Scientist: The target is a PaaI family thioesterase from Solirubrobacterales: MLADTVPYRGHTSEGRRVVVEVRAHAVVGVLAGIGHYGCATFGEIGPLVVHETGRAAIGAGGRFRFAAGEPARRLTLTGRISRGRLLGTLRVQGTIATGQRCRSDTLHVRASR

The starting minibinder is: MTRYVVLTFERPDGSTRTATIEVDDDSDSYVAVRPLAQLLAQGEDLDDEAVDALASRLGLSREELIEKAKRLAVFPAPGETLVSARVIEA

Structure prediction before any mutation:
């Protein structure tokens, strides 16, 4: 039997949607709305929707660190899943084609199944 | 109704990759701004006359046009070229 994907749905501290996909005891995907992506030269860009797939094992105490994406837009989500709830800290950052660095605010995530 | 714009990038080794942005509004304007977005991603100066003409054609202010272009220009990584943008519906 193939393991089912369980979506944890919620919002960031900016009020934008987040979906964290869990399968076989791992975080395998993160979709998040980012309201502000601050670039050194372009200024504040947004909103953006970032959706990355990967695999981050869920360890002791339900803790995980998910990181995925291209160098221009790399998403990290560090958090904990417990009793059907997910709390975490999300950032997106990278170096775009001009060589300038961009980054989001540090966002807090609350989601549940 | 949700629309998506699929962006295609060419890497220096000739391989390609895609990225998808979700848009709630005029997805065709994002396709139209692709050349401008590529110039921004290359760090090129924009031709004021060409920018004004495109903004007028799309019914956008200059500032709105540049913002849309910047929104695409943050997707290429160093060395990549934004070679296409196309609309899909989901």
């Amino acid at each position: 039997m193939l393991a089912d994907t369980v979506p944890y749905r919620g919002h960031t501290s900016e009020g934008r949607r987040v979906v964290v996909e869990v399968r076989a005891h791992a975080v395998v995907g993160v979709l998040a709305g980012i309201g502000h992506y601050g670039c050194a030269t372009f200024g504040e860009i947004g909103p953006l929707v970032v959706h990355e797939t990967g695999r981050a094992a869920i360890g002791a105490g339900g803790r995980f660190r998910f990181a995925a994406g291209e160098p221009a837009r790399r998403l990290t989500l560090t958090g904990r899943i417990s009793r059907g709830r997910l709390l975490g800290t999300l950032r997106v950052q990278g170096t775009i084609a001009t060589g300038q660095r961009c980054r989001s605010d540090t966002l807090h995530v609350r989601a549940s199944r | 109704m949700t629309r998506y714009v699929v962006l295609t990038f060419e890497r220096p080794d000739g391989s390609t990759r895609t990225a998808t942005i979700e848009v709630d509004d005029d997805s065709d304007s994002y396709v139209a701004v692709r050349p401008l977005a590529q110039l921004l991603a290359q760090g090129e100066d924009l031709d004021d006359e060409a920018v004004d003409a495109l903004a007028s054609r799309l019914g956008l202010s200059r500032e709105e046009l540049i913002e849309k272009a910047k929104r695409l220009a943050v997707f290429p990584a160093p060395g990549e070229t934004l070679v296409s943008a196309r609309v899909i519906e989901a």

Colleague: Every complex here is modeled, and every binding outcome is a prediction, not a measurement.

Scientist: What's the likely effect of R17Y+A41I+P76A+A77G in the binder?

Colleague: Likely a gain in binding. Binder Y17 still packs against target E70, giving up arginine's salt bridge but also its like-charge encounter with target R73. Binder I41 reaches target A97, while A76 keeps the backbone hydrogen bond to that residue and G77 only grazes the target. No mutation can be credited alone; all four enter the baseline.

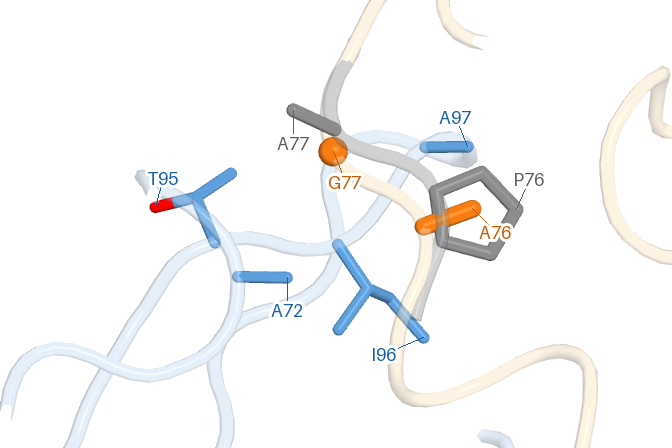
Binder A77G+P76A near target A72, T95, I96 and A97, with old side chains gray, new ones orange and target residues blue. Each close-up shows one of several predicted models, with close polar atoms joined by dashes; the discussion ignores those that don't recur across predictions.

Scientist: Is Y17R+I41L+D45A+G77A better, worse, or the same as the baseline?

Colleague: Predicted to be worse, so the baseline stays. Binder R17 recovers the salt bridge to target E70, but L41 hardly reaches target A97, and binder V74 loses target Y37. Restoring that charge pair apparently isn't enough.

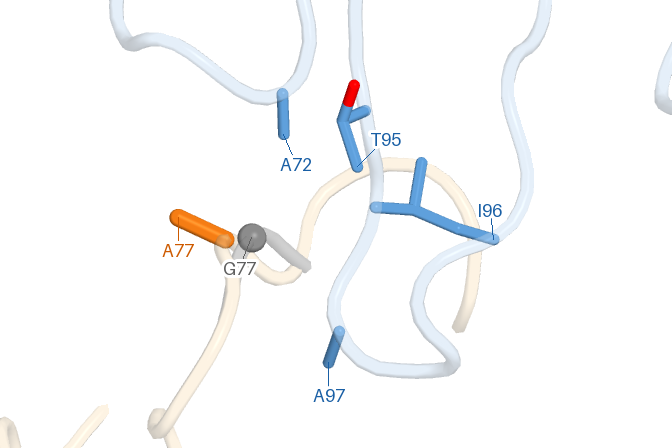
Binder G77A beside target A72, T95, I96 and A97.

Scientist: Is it true that F75Q+A85L would leave binding unaffected?

Colleague: No, predicted binding rises, and both join the baseline. On the binder's third helix, F75 rests against target L48 and R73, whereas Q75 hydrogen-bonds to R73. A polar partner plausibly suits that arginine, though binder L85, off the interface, could contribute indirectly.

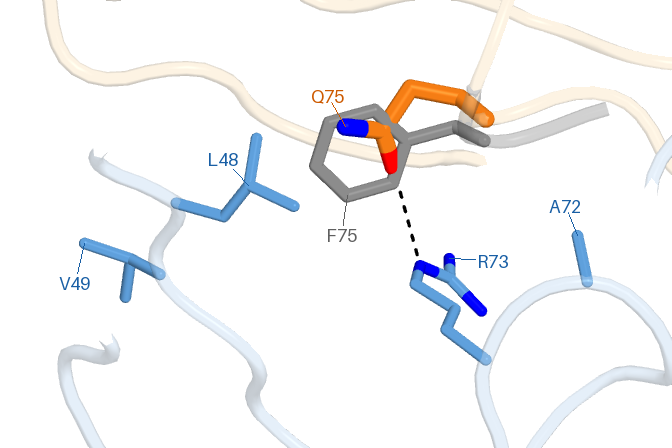
Binder F75Q with target L48, V49, A72 and R73.

Scientist: What's the likely effect of T81R+A90E?

Colleague: Likely no real change. Both sit on the binder's third strand, without lasting target contact before or after. Neither is kept.

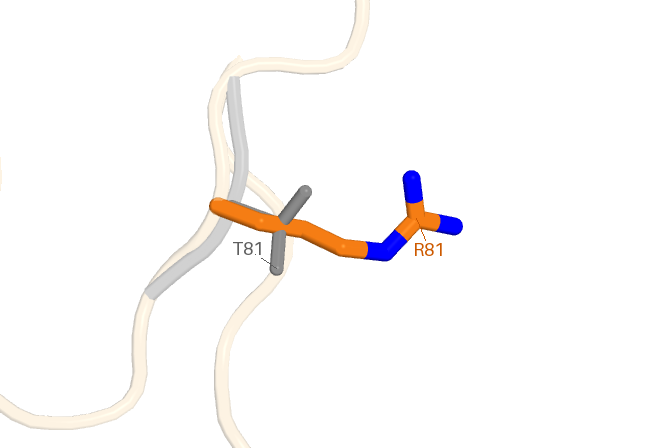
Binder T81R, with no target residue close enough to draw.

Scientist: Is T18W+A19E+Q75Y+A76L better, worse, or the same?

Colleague: Worse in the prediction, so it's set aside. Binder E19 forms a salt bridge with target R73 but approaches the negative target E52. Binder Y75 replaces glutamine's hydrogen bond with packing and bonds involving backbone atoms, and L76 leans on target A97. Repulsion or losing glutamine may outweigh these additions.

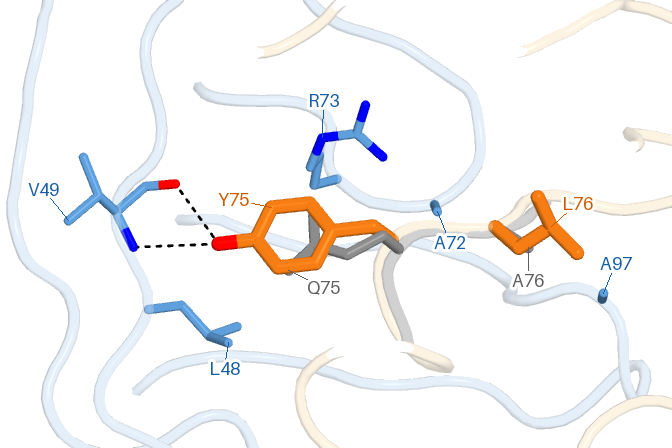
Binder Q75Y+A76L with target L48, V49, A72, R73 and A97.

Scientist: Would L40I+G43A+A73S+A76Q leave binding unaffected?

Colleague: No, predicted binding drops sharply, and the baseline holds. Binder I40 maintains packing with target F42, but S73 largely loses it, and binder K70 no longer hydrogen-bonds to that residue's backbone. Binder Q76 preserves its backbone bond. Polar serine may be a poor neighbor for the aromatic ring.

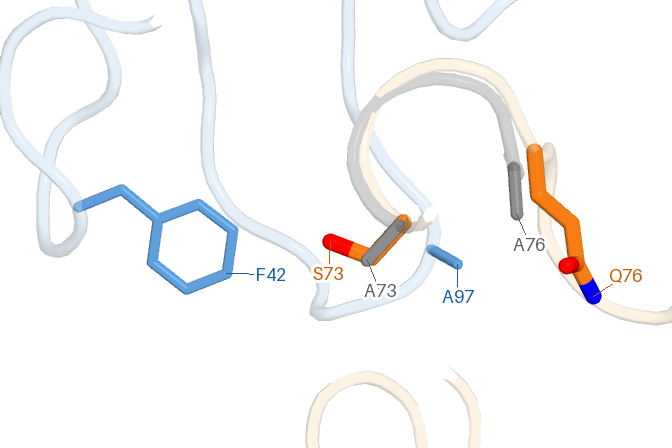
Binder A76Q+A73S beside target F42 and A97.

Scientist: What should I expect from E44V+L65V?

Colleague: Likely no real change, and neither is retained. These binder loop and helix positions have no persistent target contact with either side chain.

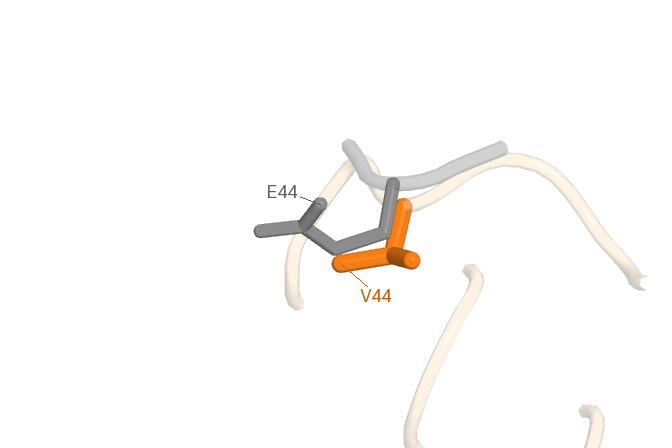
Binder E44V, with no target residue within drawing range.

Scientist: How does V74M+Q75Y+A76I+P78L compare with the baseline?

Colleague: It's predicted to be far worse and is discarded. Binder M74 touches more of the target's hydrophobic patch, adding I45 and L48. However, binder Y75 lacks glutamine's side-chain bond to target R73, and L78 loses target I96 while gaining a backbone bond to target T95. Extra bulk or losing proline's rigidity may spoil the fit.

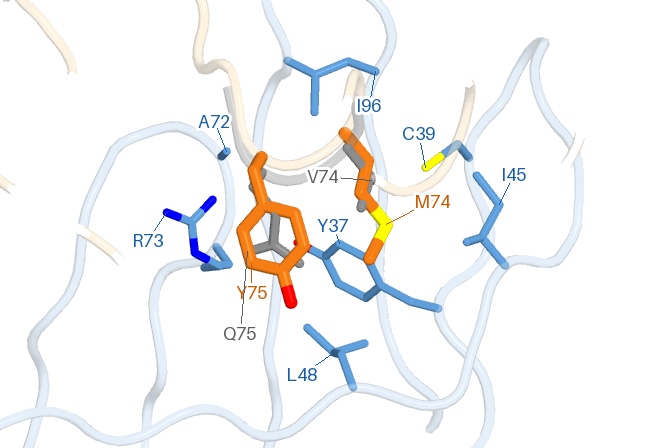
Binder V74M+Q75Y among target Y37, I45, L48, R73 and I96.

Scientist: Is it true that Y17R+I41A+E44G+L85A would make no difference?

Colleague: No, expected binding falls steeply, so the baseline stands. Binder R17 regains its salt bridge with target E70, and binder E22 gains one with target R17, while binder P78 loses target I96. The contacts don't explain so large a drop.

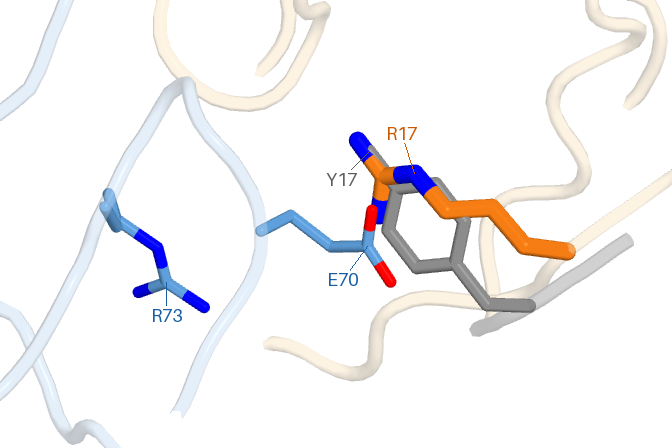
Binder Y17R with target E70 and R73.

Scientist: What's the likely effect of Y17W+K70E+R71K+G77F?

Colleague: Likely a large loss in binding, so nothing carries forward. The mutant can't be placed reliably, leaving its contacts unknown. In the baseline, binder K70 and R71 hydrogen-bond to the target backbone at F42 and P47. Glutamate can't replace lysine as a donor, and phenylalanine may crowd the space around binder G77.

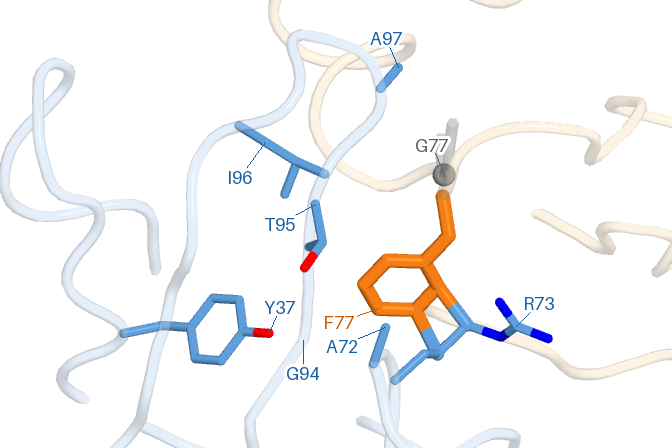
Binder G77F amid target Y37, A72, R73 and G94 through A97.

Scientist: Is T20K+E80A better, worse, or the same?

Colleague: Far worse by prediction, and it's dropped. Binder K20 loses threonine's faint contact with target V49, while A80 removes a negative charge near target E70. That sounds helpful, so the contacts leave this result unexplained.

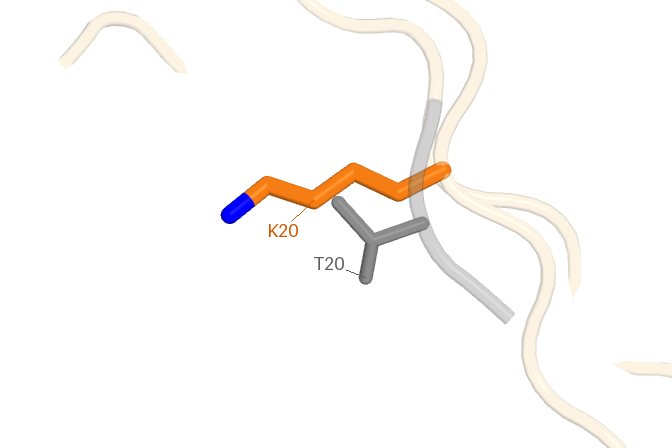
Binder T20K, with the old binder laid onto the new pose and no target residue near enough to draw.

Scientist: Would L40V+A73E+A76F+E80W leave binding unchanged?

Colleague: No, modeled binding falls greatly, with no trustworthy arrangement of the complex. The baseline stays, with its L40 and A73 against target F42. Shortening one and charging the other could disrupt that hydrophobic contact, though the two new aromatic rings might also interfere.

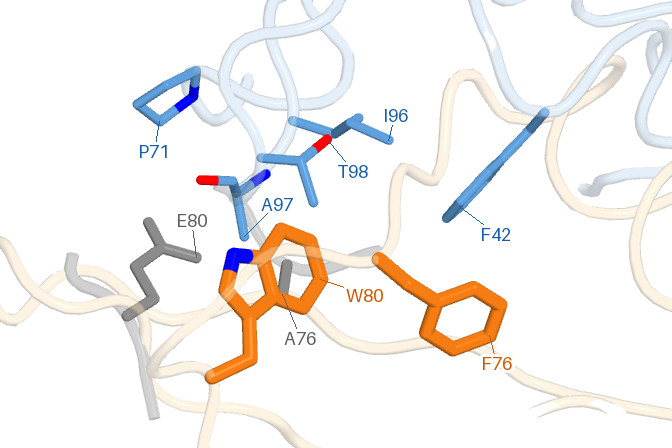
Binder A76F+E80W laid onto the earlier pose, near target F42, P71, I96, A97 and T98.

Scientist: What's the likely effect of E67W+R71L+V74M+Q75F?

Colleague: Likely a large loss, so it isn't adopted. Its position on the target is uncertain. Binder L71 and F75 can't make the former side-chain hydrogen bonds to target P47 and R73, suggesting that this helix needs more than hydrophobic bulk.

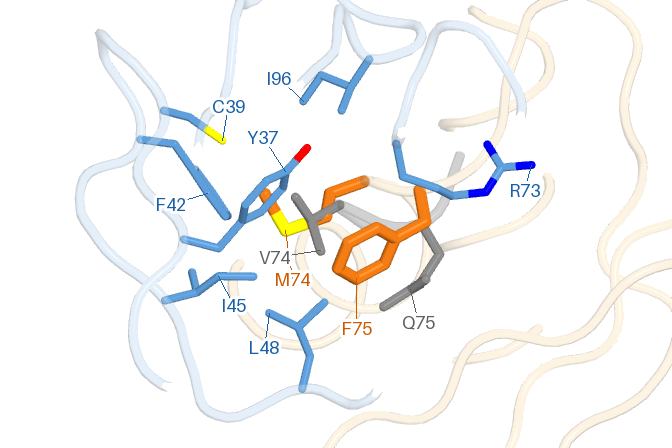
Binder V74M+Q75F with target Y37, F42, I45, L48, R73 and I96.

Scientist: Is S27P+L39K+E44V+L72I better, worse, or the same?

Colleague: Predicted to be better, and it becomes the baseline. None of these positions steadily contacts the target, before or after. Elsewhere, binder E22 gains a salt bridge with target R17 and packing with target V49, while binder R71 loses target I45. The benefit may be indirect, perhaps through the binder's shape.

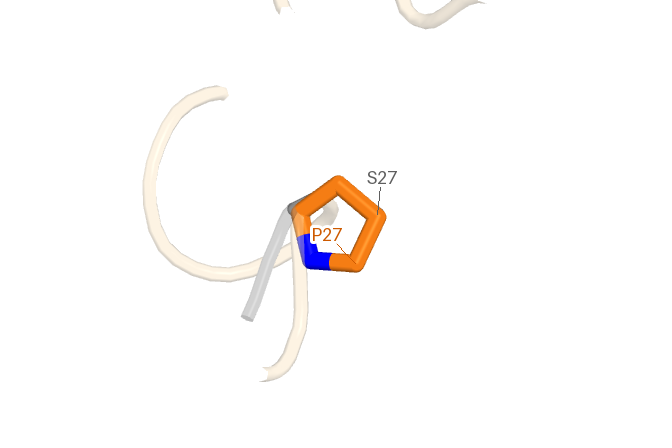
Binder S27P, with no target residue close enough to show.

Scientist: Is it true that I41A+E67A+Q75F+A76I would leave binding unaffected?

Colleague: No, predicted binding drops heavily, and the baseline remains. Binder I76 adds packing with target A97, but F75 lies against target R73 without hydrogen-bonding. Binder V74 also trades target Y37 for F42 and I45. This fits a preference for glutamine at binder position 75 without isolating it.

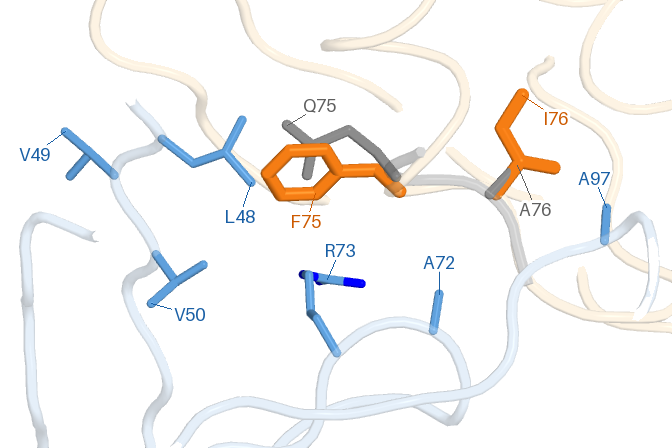
Binder Q75F+A76I near target L48, V49, R73 and A97.

Scientist: What's the likely effect of Y17F+L40M+K70V+A76Y?

Colleague: Likely a large loss in binding, so none is kept. Binder F17 and Y76 preserve the earlier contacts. Binder V70 still packs with target F42 but can't hydrogen-bond to its backbone, and M40 only brushes it. Binder V74 also shifts off target Y37 and L48. Losing these anchors may account for the drop.

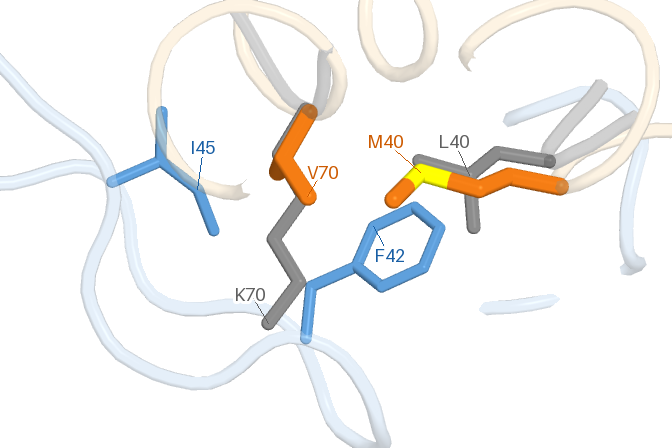
Binder K70V+L40M beside target F42 and I45.

Scientist: Which design is best overall?

Colleague: The one carrying R17Y+S27P+L39K+A41I+E44V+L72I+F75Q+P76A+A77G+A85L, predicted to bind far better than the start: MTRYVVLTFERPDGSTYTATIEVDDDPDSYVAVRPLAQKLIQGVDLDDEAVDALASRLGLSREELIEKAKRIAVQAGPGETLVSLRVIEA

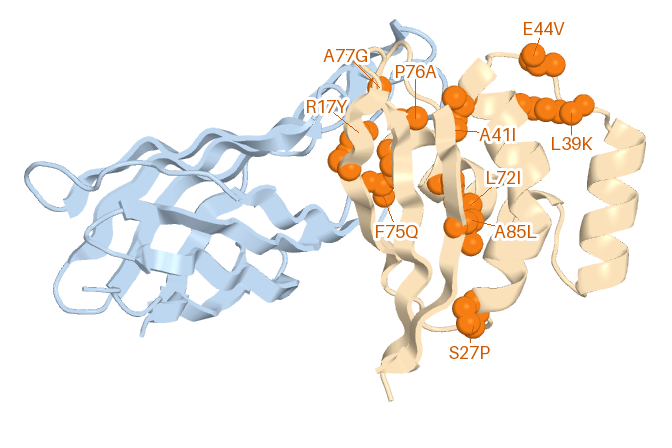
The whole final complex, with the target pale blue, the binder pale orange and side chains that differ from the start as orange spheres.

Scientist: What does this target want from a binder?

Colleague: The predictions favor a compact hydrophobic center. Binder L40 and A73 meet target F42, binder V74 meets target Y37, L48 and I96, and binder P78 meets target T95 and I96.

Around it, they favor specific polar partners: binder K70 for the target F42 backbone, Q75 for target R73, R11 for target E70, and E22 for target R17. Binder Y17 adds packing against target E70, and the small A76 and G77 appear to suit the loop that bonds through its backbone to target A97.

They disfavor mutants with aromatics at binder position 75, larger residues at 76, polar residues at 73, or replacements for K70, although these mutations always come with others. Additional packing or salt bridges don't reliably improve predicted binding.